# A minibinder against an SDR family oxidoreductase

The surface our binder covers is a stretch of helices and a beta strand, lined largely with hydrophobic side chains. It belongs to an SDR family NAD(P)-dependent oxidoreductase from Heyndrickxia oleronia. Every structure and binding effect here is predicted rather than measured.

The target sequence: MLLLSTVHDMTFSLWDHTIRLNLYSSFLVTNAFLPIMRKQKYGRIVSITSAMANFEYEGLGAYSAAKAGLEGLMRTVAIEEKNHGILVNMFDPGNLKTEQNPYGEGEPAMVVAGIVKLATLPADGMNGQVIRANQ

The starting binder, 94 residues long: SQESSASKMALIIYDVSPYFSRLDTEPVPSDNPTSDERIRKQMEKMIELGKKFSQALREEDEEKIEKLIEKMASAQQKLGEILQQEREKEEKSQ

Computed backbone of the complex, before any changes:
Amino acid sequence: MLLLSTVHDMTFSLWDHTIRLNLYSSFLVTNAFLPIMRKQKYGRIVSITSAMANFEYEGLGAYSAAKAGLEGLMRTVAIEEKNHGILVNMFDPGNLKTEQNPYGEGEPAMVVAGIVKLATLPADGMNGQVIRANQ
Amino acid sequence: SQESSASKMALIIYDVSPYFSRLDTEPVPSDNPTSDERIRKQMEKMIELGKKFSQALREEDEEKIEKLIEKMASAQQKLGEILQQEREKEEKSQ
């Protein structure tokens, strides 16, 4: 079922649920991993983002807000943790071709490869960047 | 060394919003663990999956890597569901 709502018509319940599912959960996972990564002086955080995170779609206001917040959070963590051996990047797999999105161009195997690349970066690798599958 | 390899941690944060999902699911029955305890247990599961994922990356075991990516996505989705139950609990106590 499609759960879209304009901001004008959005209930607080839909807004709150969307933020909890996407933003709060991401904060909690990040917060739990950081002490472990600091102790090890090594960490690689890969945050999956979506092509729909560009705020261009009617009805996705709560999702877009959660994703924009997540990107801000990830960039902040990247700066805060750079001297602890921790790299944080965001990966946009693009529009994956699926039954529900037949115009997608991305392959699922490219998503795995992108994640692995960012999860295994050397110490001097990129940090705080959004990496897109078509770049 | 094994200890050095086992300690290298990677985390994947997924887009867990199935923005096409319904929000009117039935309330989850009251459970015995506190809400903080359920969150803590799920976070511990996330950490164990992260350790397994990091080991699979080191071993370059492509099949295991792919399966663990899926398991981590599912575990984060479950964390989101636990947080939804937290919201419902807070609403009842008002």

The binder pairs a strand with target Arg44, Val46 and Ile48 and lays its second and third helices alongside. Each step introduces binder mutations into the template, our best design so far, which is replaced only when a variant ranks better.

## 1. F20M, E81Q, E90D

Binder Phe20 and Glu90 have no stable partners, while Glu81 grazes target Leu21. The variant ranks level with the template. Gln81 keeps that light touch and the others remain unengaged, so the interface hardly changes.

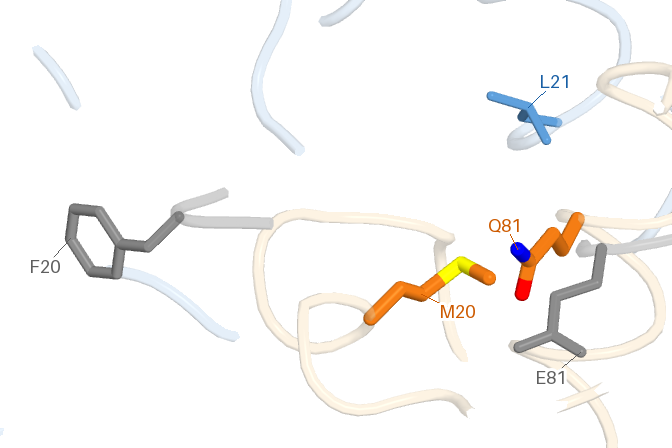
F20M and E81Q near target Leu21, with the old binder laid onto the new pose, old side chains gray, new ones orange and target residues blue. These views use one predicted model apiece and draw its polar contacts as dashes; some don't hold up in repeat predictions, and the text doesn't count them.

## 2. S17Q

Binder Ser17 brushes target Asn22 and Tyr63. The calculation has no preference here. The longer glutamine hydrogen-bonds to Asn22 and rests against Tyr63, but extra contacts bring no evident gain, and serine stays.

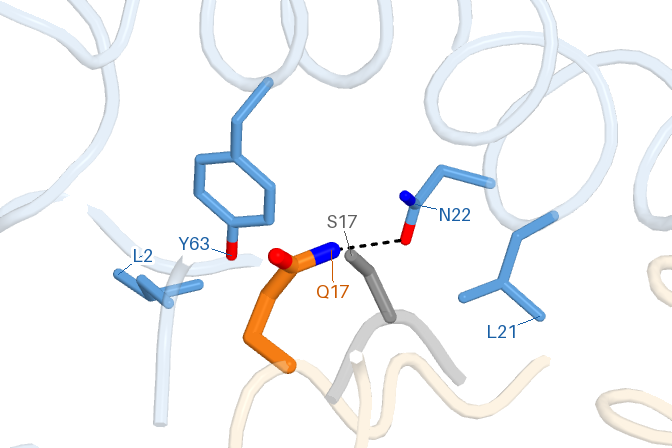
S17Q with target Leu2, Leu21, Asn22 and Tyr63.

## 3. D15Q, R22K, L57F

Binder Asp15 hydrogen-bonds to target Tyr63, Arg22 has no regular partner, and Leu57 lies against target Val116 and Thr120. This combination ranks worse. The binder cannot be placed reliably, so we can only suspect the altered polar contact or the bulkier ring at 57.

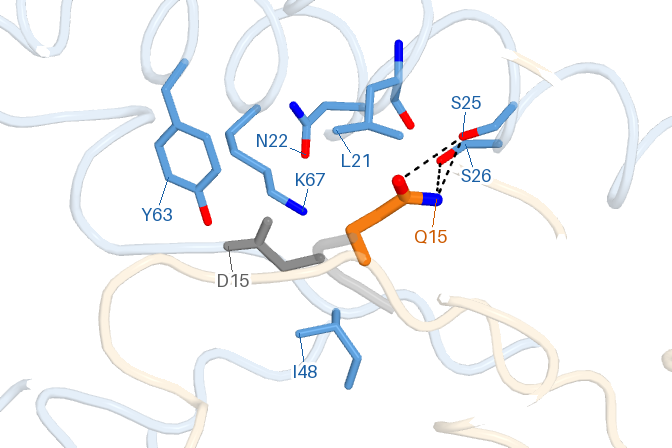
D15Q with target residues including Tyr63 and Lys67.

## 4. L11M, Y19R, L57Y

Binder Leu11 nestles among target Val29, Phe33 and Ile45; Tyr19 meets target Met52; and Leu57 covers target Val116 and Thr120. The variant comes out behind in the prediction. Its placement is uncertain too. Both this step and the previous one put a ring at 57, which is suggestive, though neither isolates it.

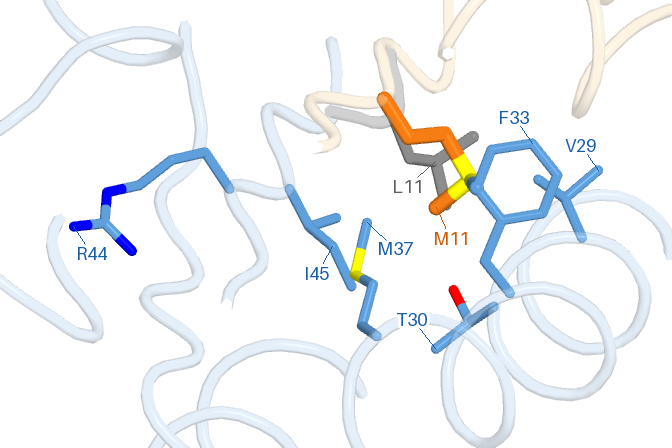
L11M with target residues including Val29, Phe33 and Ile45.

## 5. R87E

Binder Arg87 forms a salt bridge with target Asp16 while sitting near the like charge of target Arg20. Reversing the charge leaves the ranking about where it was. Glu87 bridges to Arg20 and hydrogen-bonds to target His17, but now faces Asp16. Either charge apparently buys an attraction at the price of a repulsion.

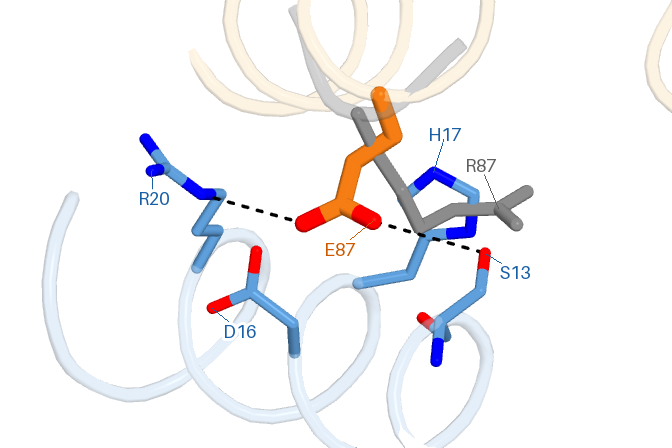
R87E with target Ser13, Asp16, His17 and Arg20, the old binder laid onto the new pose.

## 6. G80Q

Binder Gly80, in the third helix, lightly touches target Leu21 and Ser25. Glutamine is disfavored by the calculation. No dependable binding arrangement emerges. Glycine lets helices approach closely, and there is probably too little room for a long side chain.

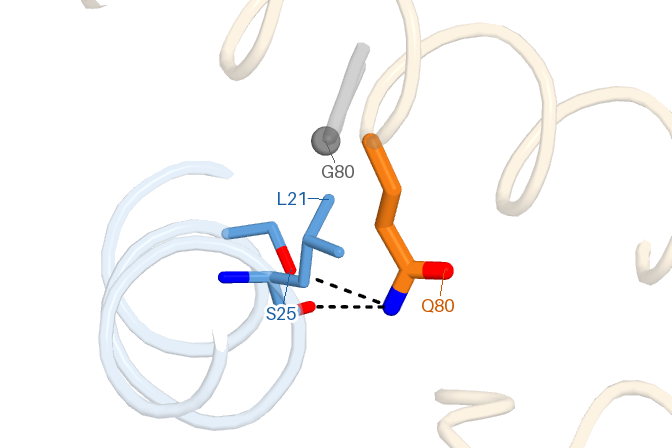
G80Q with target Leu21 and Ser25.

## 7. L23R

Binder Leu23, in the first helix, makes no lasting target contact. With arginine, the design ranks much the same. It only skims target Glu99, presumably too loosely for the opposite charges to matter.

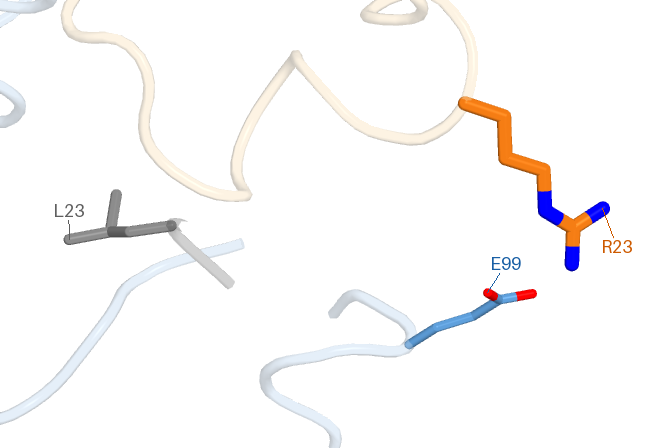
L23R with target Glu99, the old binder laid onto the new pose.

## 8. K8N, I12V, M43L

Binder Lys8 leans on target Tyr42, Ile12 on target Ile48 and Ile115, and Met43 on target Leu28 and Val29. Together these mutations rank better, giving us a new template. Asn8 retains Tyr42, Val12 keeps only Ile48, and Leu43 adds target Ala32. Branched leucine may fit that hydrophobic helix face more snugly, although the credit belongs to the group.

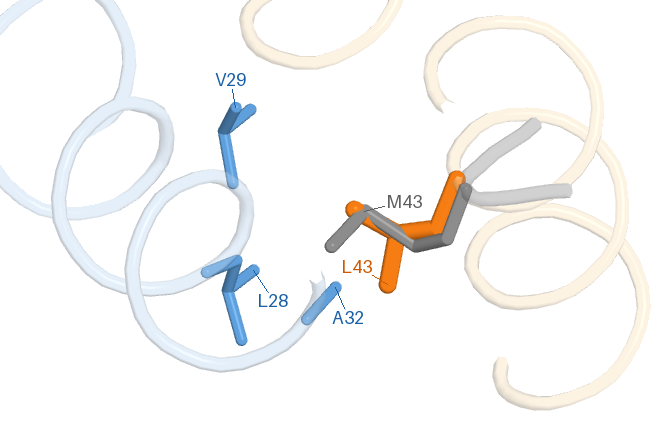
M43L with target Leu28, Val29 and Ala32.

## 9. S17Q, E66V, Q84I

Binder Ser17 grazes target Asn22, Glu66 rests on target Val112, and Gln84 hydrogen-bonds to target His17. The variant comes out far ahead in the prediction and becomes the template.

Gln17 makes only glancing contacts. Val66 offers Val112 a nonpolar neighbor in place of a charge, while Ile84 trades the hydrogen bond for packing against target His17, Arg20 and Leu21. Since S17Q alone was neutral on the earlier template, the hydrophobic replacements are the likelier contributors, but we cannot separate them.

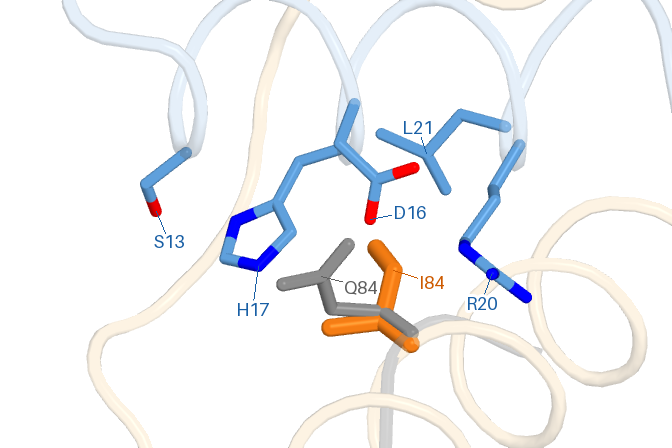
Q84I with target residues including His17, Arg20 and Leu21.

## 10. S7N, I69V, E88S

Binder Ser7 has a backbone hydrogen bond with target Gln40, Ile69 spans target Val112 and Ile115, and Glu88 brushes target His17. The result is roughly a tie. The pose shifts, Asn7 loses the bond, Val69 keeps only Ile115, and Ser88 still skims His17. These contacts seem to have some slack.

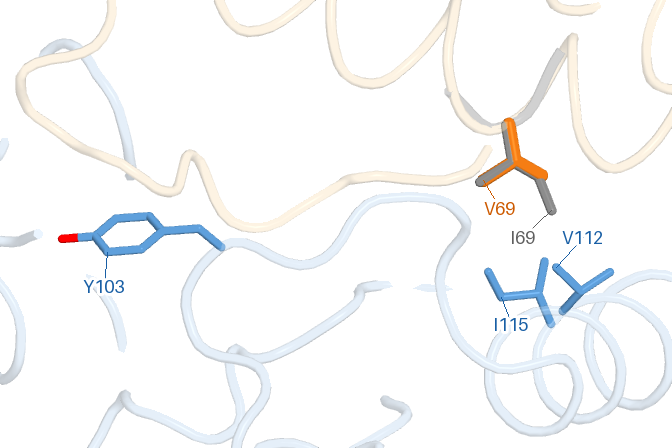
I69V with target Tyr103, Val112 and Ile115.

## 11. N8S, V16G, L43V

Binder Asn8 contacts target Tyr42, Val16 has a backbone hydrogen bond with target Asn22, and Leu43 covers target Leu28, Val29 and Ala32. This set ranks worse. Ser8 keeps its partner, but Gly16 loses the bond and Val43 scarcely reaches Ala32. A looser loop and thinner hydrophobic packing could both contribute.

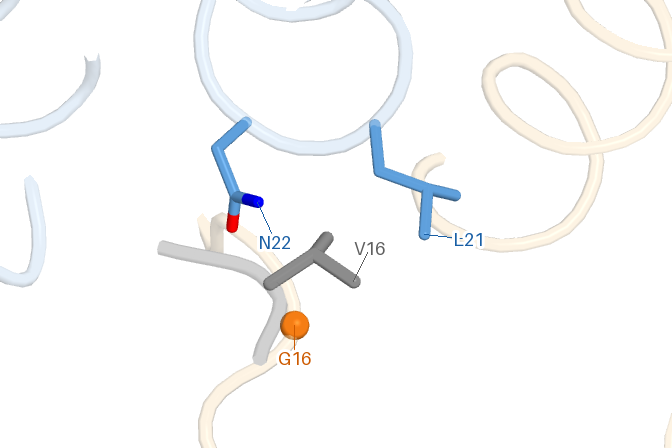
V16G with target Leu21 and Asn22.

## 12. M9L, I39N, E70K

Binder Met9 sits against target Phe33 and Met37, Ile39 grazes target Leu28, and Glu70 has no steady partner. The calculation finds little difference. Leu9 keeps those neighbors and adds target Ile36, though a backbone bond to target Gln40 goes; Asn39 and Lys70 are unengaged. Leucine appears to do methionine's hydrophobic job.

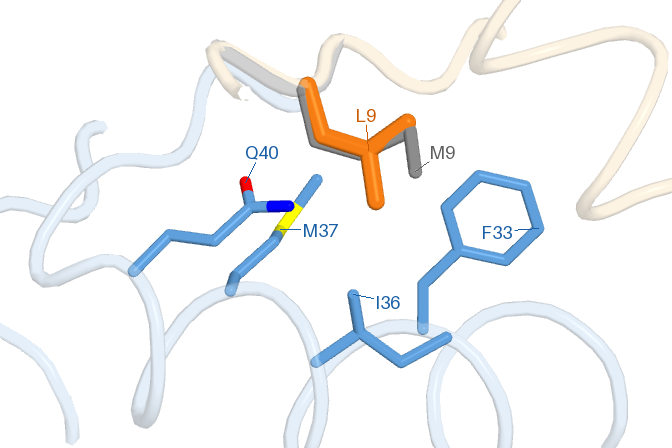
M9L with target Phe33, Ile36, Met37 and Gln40.

## 13. F20Y, F53W, L57K

Binder Phe20 now contacts target Leu3, Phe53 meets target Ala119, and Leu57 covers target Val116 and Thr120. The variant ranks far worse. The binder adopts a different pose, with Tyr20 against target Lys39 and Gln40. Trp53 keeps Ala119, while Lys57 leaves Val116 and hydrogen-bonds to target Tyr42. Added bulk and charge may upset this largely nonpolar patch.

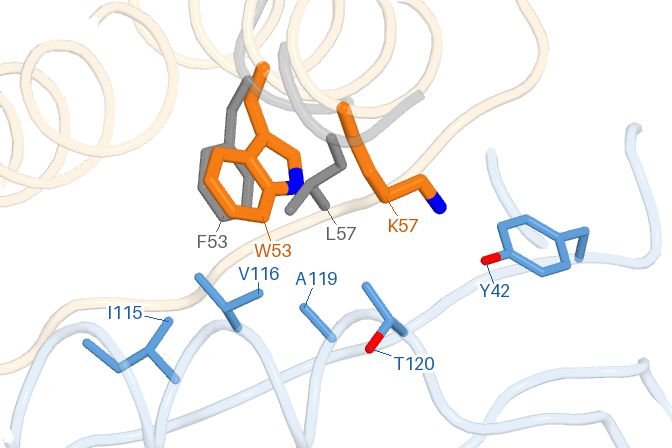
L57K and F53W with target residues including Tyr42, Val116, Ala119 and Thr120.

## 14. F20Q

Again we start from binder Phe20 against target Leu3. Glutamine is favored by the calculation, and we carry it forward. Gln20 has no persistent partner, and backbone bonds to target Gln40 and Ile48 disappear elsewhere, so the contacts do not explain the gain.

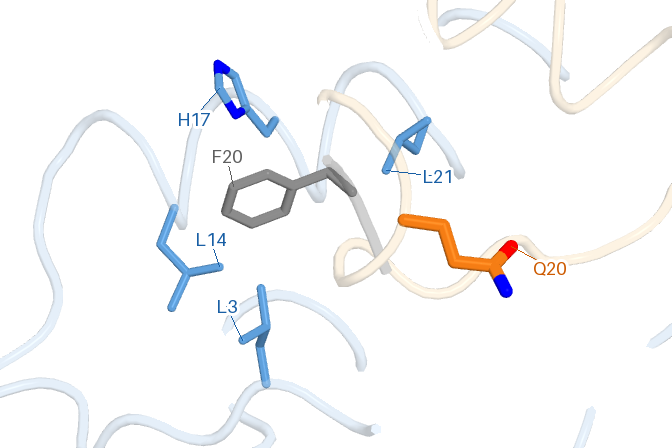
F20Q with target Leu3, Leu14, His17 and Leu21.

## 15. E62Q

Binder Glu62 has no consistent target contact. The ranking is essentially unchanged. Gln62 just reaches target Val112, suggesting that this peripheral charge matters little.

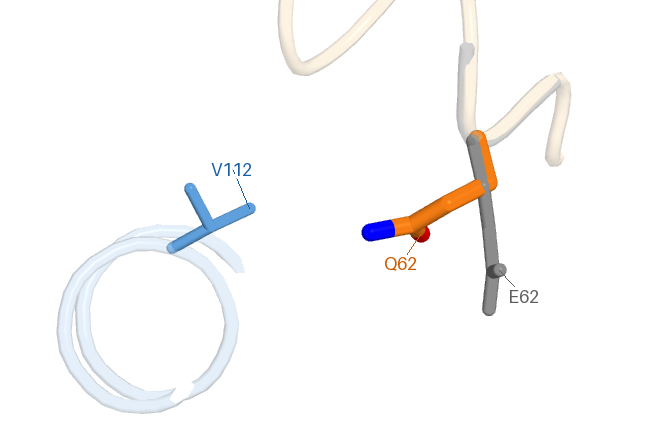
E62Q with target Val112.

## 16. I47K, G50L, Q76Y

Binder Ile47 lies against target Phe33 and Ile36, Gly50 brushes Phe33, and Gln76 hydrogen-bonds to target Ser25 and Ser26. These mutations come out far behind in the prediction. Lys47 brings charge to the same hydrophobic neighbors, Leu50 presses on Phe33, and Tyr76 exchanges the serine bonds for contact with target Val29. Misplaced charge, crowding and lost hydrogen bonds are all plausible costs.

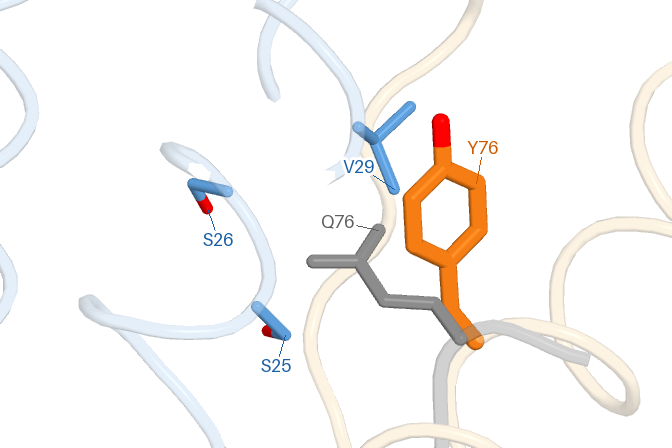
Q76Y with target Ser25, Ser26 and Val29.

## 17. I13V

Binder Ile13 contacts target Ser26, Ser47 and Met74, and pairs its backbone with target Val46 and Ile48. Valine ranks on a par with it. All those interactions survive, probably because both side chains are beta-branched and suit a strand. The template keeps isoleucine.

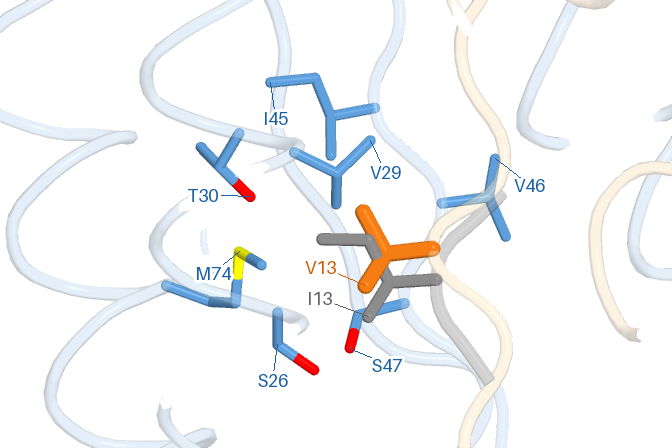
I13V with target residues including Ser26, Val46, Ser47 and Met74.

## What this target asks of a binder

The best design comes from step 14 and carries K8N, I12V, S17Q, F20Q, M43L, E66V and Q84I. It ranks far better than the start, with a confidently predicted interface.

Its sequence: SQESSASNMALVIYDVQPYQSRLDTEPVPSDNPTSDERIRKQLEKMIELGKKFSQALREEDEEKIVKLIEKMASAQQKLGEILIQEREKEEKSQ

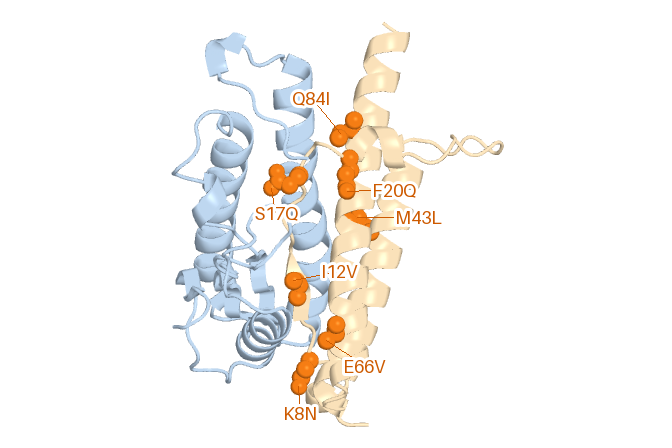
The final complex, with the target pale blue, the binder pale orange and side chains that differ from the start as orange spheres.

The predictions favor a paired backbone along target Arg44 and Val46 through Ile48, with nonpolar side chains at binder positions 9 and 11 through 13. Around it they favor aliphatic packing: binder Leu43 and Ile47 on the target helix bearing Val29 and Phe33, Leu57 by target Val116, Val66 and Ile69 by target Val112, and Leu83 and Ile84 around target Arg20. The best design also retains hydrogen bonds from binder Asp15 to target Tyr63 and from binder Gln76 to target Ser25 and Ser26.

Binder position 20 is predicted to do better with glutamine than phenylalanine, and 87 accepts either charge. The clearest thing to avoid is a long side chain in place of Gly80. More tentatively, because the mutations came in groups, the predictions argue against rings or charge at 57, charge at 47, bulk at 50, 53 or 76, and trimming the side chains at 16 and 43.